Fitting a nanobody to a winged helix-turn-helix protein

How does a binder grip a surface where oily rings lie beside charged groups? Rings favour nonpolar cover, while charges need water or a polar partner. That is the problem posed by this largely loop-built site on a winged helix-turn-helix domain-containing protein from a Nanoarchaeota archaeon.

Target sequence: MIKHPELISFILRAKNRKRILSLLEKEYKLPAQLMKETGMYKSHVSRTLKELKDKRLIACKNPDDHTFRFYTLTKKGKVILKEVKEELV

Starting nanobody: DVQLQESGGGLVQAGGSLRLSCAASGSTSGIKLYGWWRQAPGKEREFVARIDSDGSTFLADSVKGRFTISIDSAENTLALQMNRLKPEDTAVYYCFAYSSRMYWGQGTQVTVSS

Computed backbone of the complex, before any changes:
Amino acid sequence: MIKHPELISFILRAKNRKRILSLLEKEYKLPAQLMKETGMYKSHVSRTLKELKDKRLIACKNPDDHTFRFYTLTKKGKVILKEVKEELV
Amino acid sequence: DVQLQESGGGLVQAGGSLRLSCAASGSTSGIKLYGWWRQAPGKEREFVARIDSDGSTFLADSVKGRFTISIDSAENTLALQMNRLKPEDTAVYYCFAYSSRMYWGQGTQVTVSS
Repeated sequence: MIKHPELISFILRAKNRKRILSLLEKEYKLPAQLMKETGMYKSHVSRTLKELKDKRLIACKNPDDHTFRFYTLTKKGKVILKEVKEELV
Repeated sequence: DVQLQESGGGLVQAGGSLRLSCAASGSTSGIKLYGWWRQAPGKEREFVARIDSDGSTFLADSVKGRFTISIDSAENTLALQMNRLKPEDTAVYYCFAYSSRMYWGQGTQVTVSS
């Protein structure tokens, strides 16, 4: 049974959405870490982070800092990522 | 690997001051950022302050004007000077370091009584 079909579809339509959510599962990350770990350009990381934040799947823990912004999954983001992983079995 | 050890936590009355220290050891030459996070019981970990390798600092709004972050690069020791402490500053304070990944200390308890 799919509990959040629209959000699961949103994540699966772009492989970078799932990649970034998975990287944020274990620890806080900066955009520079995400660039290095995914091989994505800065603009792609920034766009993906904005899309995920607009869906409230991630949050920035220090939004006032213009140089070093730390991102993490929200509680919603953790739940949805678990459902995405179960769907792809 | 980087190892971080916090010290200086304790019990203090509101309005008081504490100075936290964090000693860094191991492979410290590549560290770009040091700082402090804190976690109150039942809450998510909260950003407090960071200092980069150029000495540039940033503090969260909730502590700005009351806390000061500094580093003694000769001893690889990070400090957080906490003044005018409030009960809401009560938390476990974690030192962190960033290079290509995040490193965390074990935490030191700060308790501010009213």

Numbering runs sequentially along each chain, without an antibody scheme. Every structure here is computed, and every verdict on binding comes from a prediction about the interface, not a measurement.

At the start, the target's Tyr28, Phe68 and Phe70 meet binder side chains from both the framework and the CDR loops. Salt bridges join binder Glu44 to target Lys61 and binder Arg50 to target Asp65. All changes are in the binder, and each variant is built on and compared with the reference, the best design so far.

Can you make Arg50→Ile without worrying about losing binding?

Result: No, predicted binding drops sharply, and the model finds no dependable pose. In CDR2, Arg50 pairs with the target's Asp65 and rests against Phe68. Isoleucine is nonpolar but shorter and uncharged, so the missing salt bridge is a likely cause.

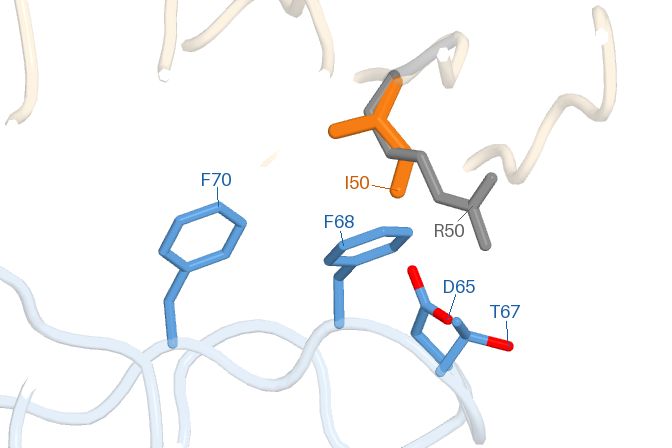
Arg50→Ile near target Asp65 and Phe68, with the old side chain gray, the new one orange and target residues blue. Here and below, any dashes link polar atoms that lie close in one sampled model; the text counts only contacts that most of the models share.

Does Phe96→Pro favour binding or disfavour it?

Result: The prediction strongly disfavours it, leaving the docking uncertain. Phe96, at the base of CDR3, lies against the target's Phe70. Proline has less reach and no backbone NH, so it may both uncover that ring and distort the binder's strand.

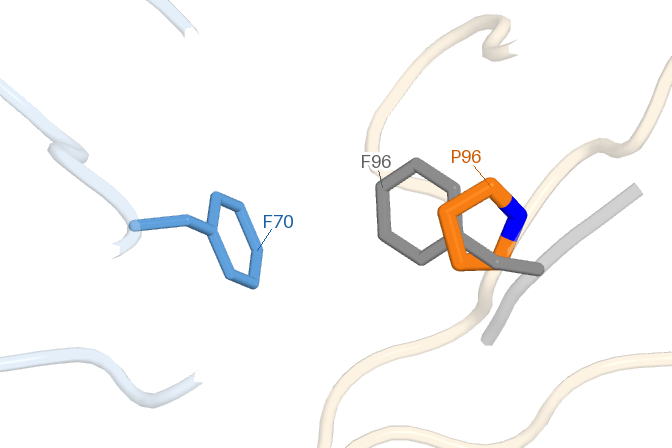
Phe96→Pro beside target Phe70.

In what direction, if any, would Asp52→Ile move binding?

Result: Predicted binding stays about where it is, and Asp52 remains. Both side chains touch the target's Phe68 from CDR2, which suggests that this contact does not need a charge.

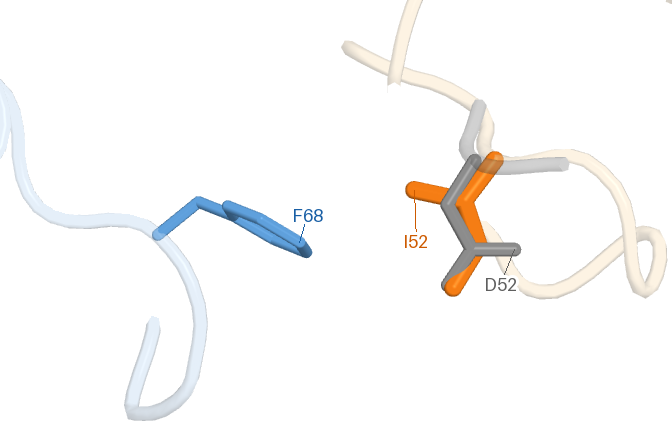
Asp52→Ile beside target Phe68.

Is it safe to combine Leu33→Asn, Tyr98→Met and Met102→Tyr?

Result: No, binding is expected to fall steeply, with no reliable complex. In the reference, Leu33 of CDR1 covers the target's Phe68 and Phe70, while in CDR3 Tyr98 meets Leu30 and Gln33, and Met102 meets Phe70. Making the first polar and reshaping the others could loosen this packing, but the blame cannot be divided.

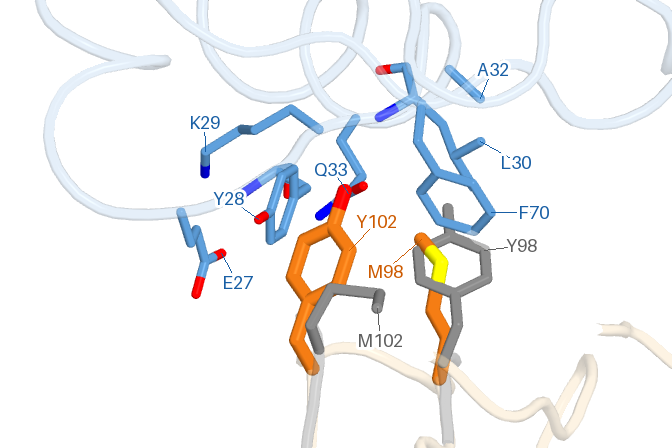
Met102→Tyr and Tyr98→Met near target Leu30, Gln33 and Phe70.

Do Phe58→Tyr, Phe96→Leu and Tyr98→Trp together help or hinder?

Result: They hinder predicted binding greatly, and the binder's placement becomes unclear. Phe58 in CDR2 ordinarily lies along the target's Asp64 and Asp65. It gains a hydroxyl, while the side chain facing target Phe70 shrinks and the one facing Leu30 grows. Even conservative changes can add up to a poor fit.

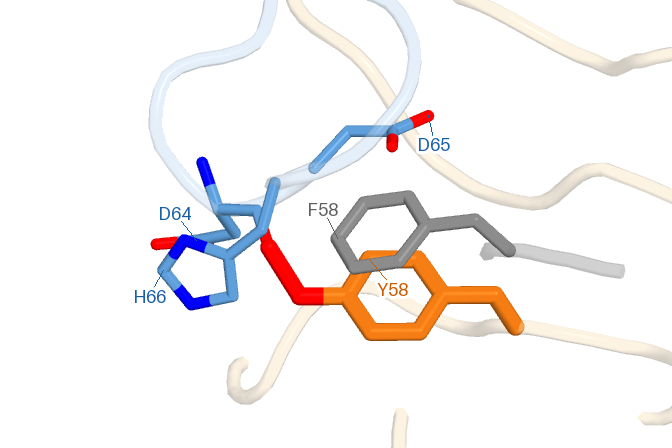
Phe58→Tyr near target Asp64, Asp65 and His66.

Which way, if any, would Met102→Asn shift binding?

Result: Upward in the prediction, and this variant becomes the reference. Methionine leans on the target's Phe70, whereas asparagine sits against Glu27 and hydrogen-bonds to Glu27, Gln33 and the backbone of Tyr28. An amide can both donate and accept hydrogen bonds, which probably suits this polar edge. The gain comes even though binder Phe47 also loses touch with Phe70.

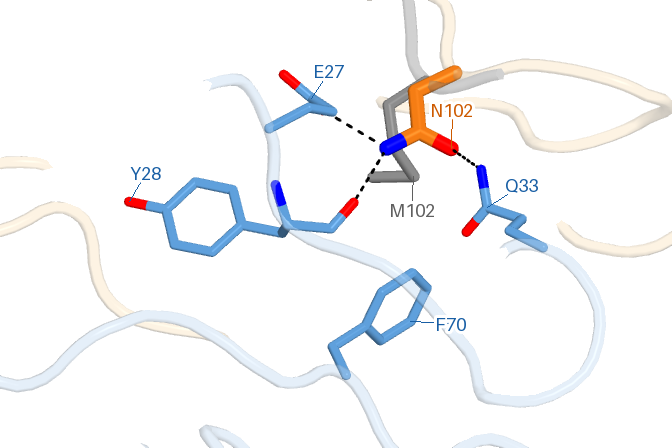
Met102→Asn among target Glu27, Tyr28, Gln33 and Phe70.

Can you introduce Arg50→Ala, Asp52→Phe and Phe96→Tyr without losing binding?

Result: No, computed binding is far weaker and no pose is trustworthy. Alanine cannot keep the salt bridge to target Asp65, and the other changes add bulk by Phe68 and a hydroxyl by Phe70. Losing arginine might be enough, given the isoleucine variant, but it is not isolated here.

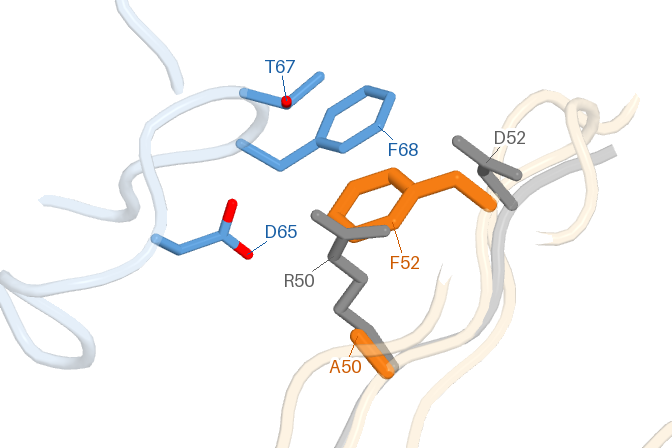
Asp52→Phe and Arg50→Ala near target Asp65, Thr67 and Phe68.

Is Phe58→Tyr on its own favourable or unfavourable?

Result: Neither, the prediction suggests, so the reference stands. Tyrosine keeps the contacts with target Asp64 and Asp65 and adds Asn62, while binder Phe47 regains Phe70. More contact need not mean a better design. The earlier loss involving this change therefore probably owes more to its companions.

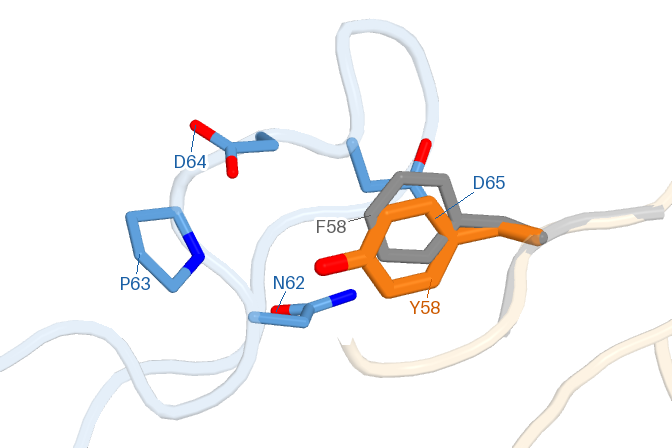
Phe58→Tyr beside target Asn62, Asp64 and Asp65.

Where would Tyr34→Arg, Asp54→Lys and Phe96→Met take binding?

Result: Predicted binding rises, and all three changes join Asn102 in the reference. Flexible, nonpolar Met96 meets the target's Phe70, as phenylalanine does. Positions 34 in CDR1 and 54 in CDR2 make no lasting target contact before or after, so the contacts do not explain the gain. Added positive charge may complement the site's acidic residues, but no single change can be credited.

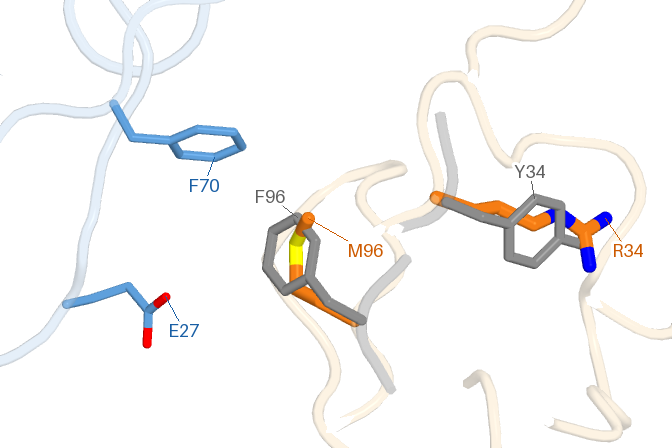
Phe96→Met and Tyr34→Arg, shown with target Glu27 and Phe70.

Can you make Leu33→Gly, Phe58→Asp and Asn102→Asp without risking binding?

Result: No, modelled binding falls a long way and the complex is poorly defined. Glycine removes a side chain covering target Phe68 and Phe70. The new aspartates bring negative charge to positions facing target Asp64, Asp65 and Glu27, and Asp102 lacks the amide's hydrogen-bond donor. Any of these could contribute.

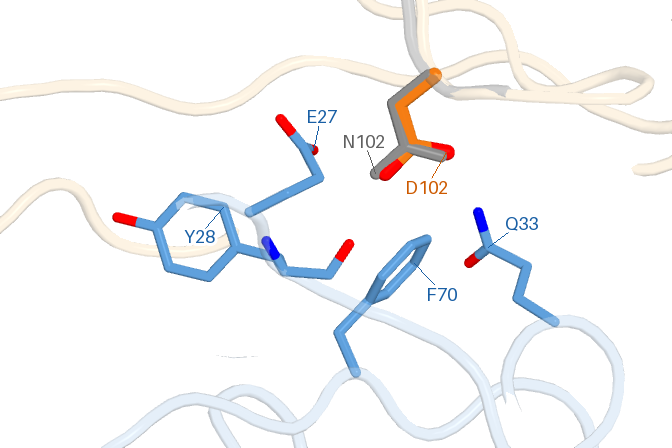
Asn102→Asp near target Glu27, Tyr28 and Gln33.

Does the combination of Leu33→Pro, Phe58→Leu and Asn102→Met favour binding or disfavour it?

Result: It is heavily disfavoured in the prediction, with no convincing pose. Methionine gives up the hydrogen bonds around target Glu27, yet the starting design docks with it, so it is probably not the whole cause. Proline may reshape CDR1 over the target's phenylalanines, and leucine offers less surface to Asp64 and Asp65.

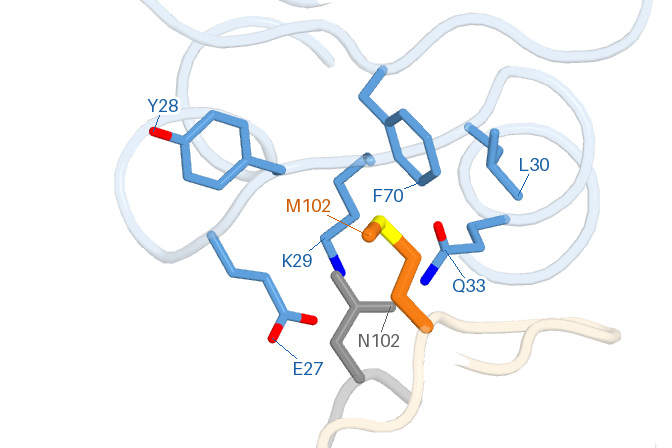
Asn102→Met near target Glu27, Tyr28, Gln33 and Phe70.

In what direction, if any, would Arg50→Gly move binding?

Result: Steeply downward, by prediction, and the model cannot settle on a placement. Glycine offers neither a charge for target Asp65 nor a side chain for Phe68. As with isoleucine, this single change points to a need for arginine's reach and charge.

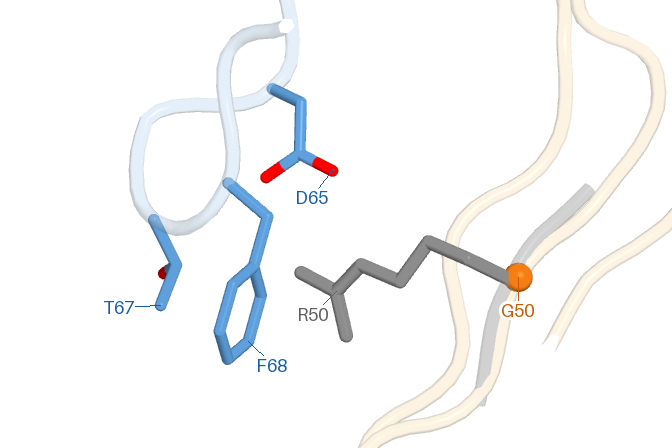
Arg50→Gly near target Asp65, Thr67 and Phe68.

Is it safe to make Leu33→Arg, Asp52→Pro and Phe58→Ser together?

Result: No, expected binding is much poorer, and the binding mode is unresolved. Arginine puts a charge where leucine covers target Phe68 and Phe70, proline constrains CDR2 beside Phe68, and serine removes the ring along Asp64 and Asp65. Their separate effects remain unknown.

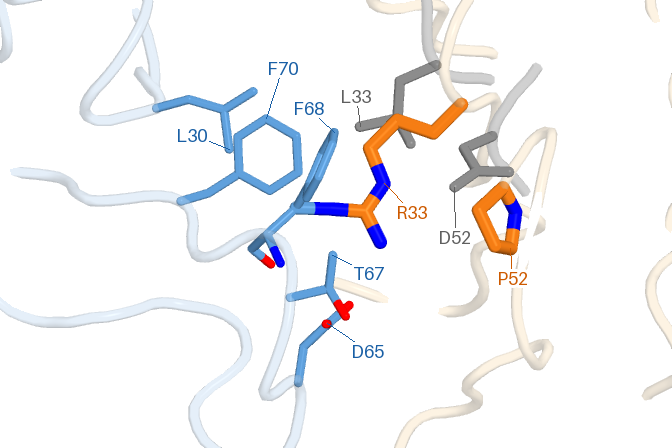
Leu33→Arg and Asp52→Pro near target Asp65, Phe68 and Phe70.

Does Phe58→Asn help binding or hinder it?

Result: Neither, it seems from the prediction, and Phe58 stays. The smaller asparagine still touches target Asp65 but no longer Asp64, so a ring appears dispensable here.

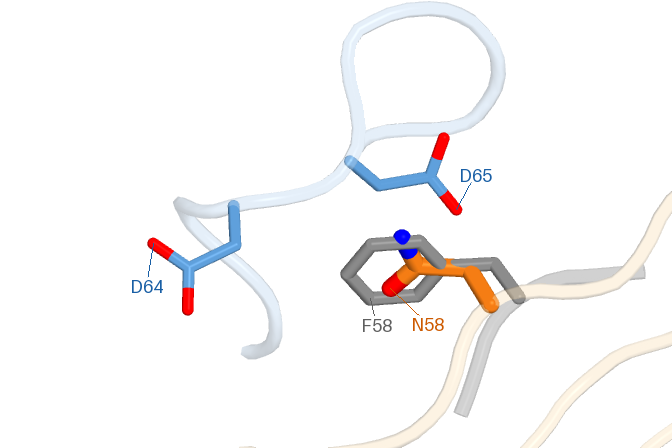
Phe58→Asn beside target Asp64 and Asp65.

Which way, if any, would Asp52→Ser shift binding?

Result: Computed binding hardly moves, and the change is not kept. Serine touches target Phe68 just as aspartate does. With acidic, nonpolar and small polar side chains all tolerated, this position seems undemanding.

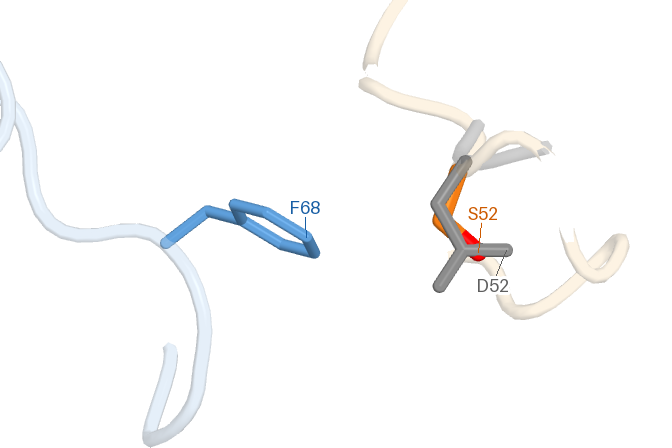
Asp52→Ser beside target Phe68.

Can you make Phe58→Lys without worrying about losing binding?

Result: Yes, binding is predicted to hold steady, so the reference is unchanged. Lysine lies against target Asp65 and hydrogen-bonds to the backbone of Asp64. It forms no salt bridge despite its acidic neighbours, which may be why it brings no clear gain.

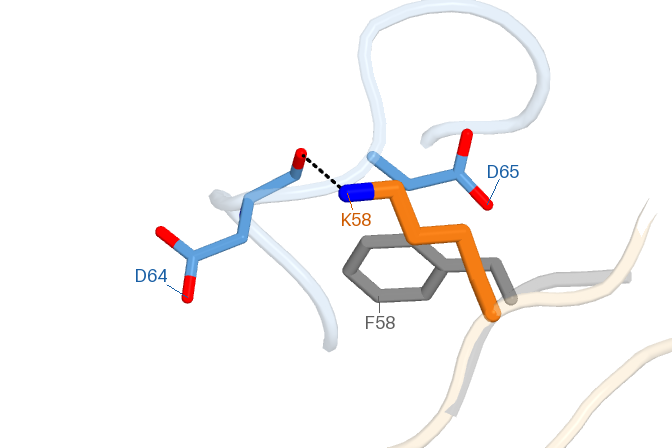
Phe58→Lys beside target Asp64 and Asp65.

The best design overall carries Tyr34→Arg, Asp54→Lys, Phe96→Met and Met102→Asn. It is predicted to bind far better than the start, with a confidently modelled interface.

Final nanobody: DVQLQESGGGLVQAGGSLRLSCAASGSTSGIKLRGWWRQAPGKEREFVARIDSKGSTFLADSVKGRFTISIDSAENTLALQMNRLKPEDTAVYYCMAYSSRNYWGQGTQVTVSS

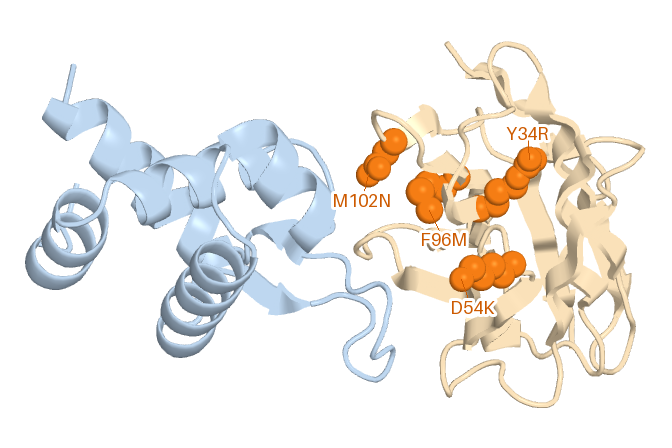
The final complex, with the target pale blue, the binder pale orange and side chains that differ from the start as orange spheres.

So what does this target want? The predictions favour arginine at binder position 50, bridging to target Asp65, and a neutral amide at 102, bonding to target Glu27, Gln33 and the Tyr28 backbone. They favour nonpolar cover for the target's Phe70, supplied by methionine or phenylalanine at 96. Arg34 and Lys54 are supported only as a group with Met96. Binder Leu33, over the two phenylalanines, and Tyr98, against target Leu30 and Gln33, are prudent to keep, although they are only ever changed alongside other residues.

The remaining contacts go untested. Binder Trp37, Arg45 and Trp104 gather around target Tyr28, with Trp104 also hydrogen-bonding to Glu27 in the final model. Binder Glu44, Arg45 and Phe47 engage target Lys61, while binder Asp61 stays near the like-charged Asp64 of the target.

There is freedom at binder position 52, where isoleucine or serine can replace aspartate, and at 58, where tyrosine, asparagine or lysine can replace phenylalanine. The predictions argue most clearly against giving up Arg50 or putting proline at 96, and more tentatively against replacing Leu33 or adding acidic side chains opposite the target's own.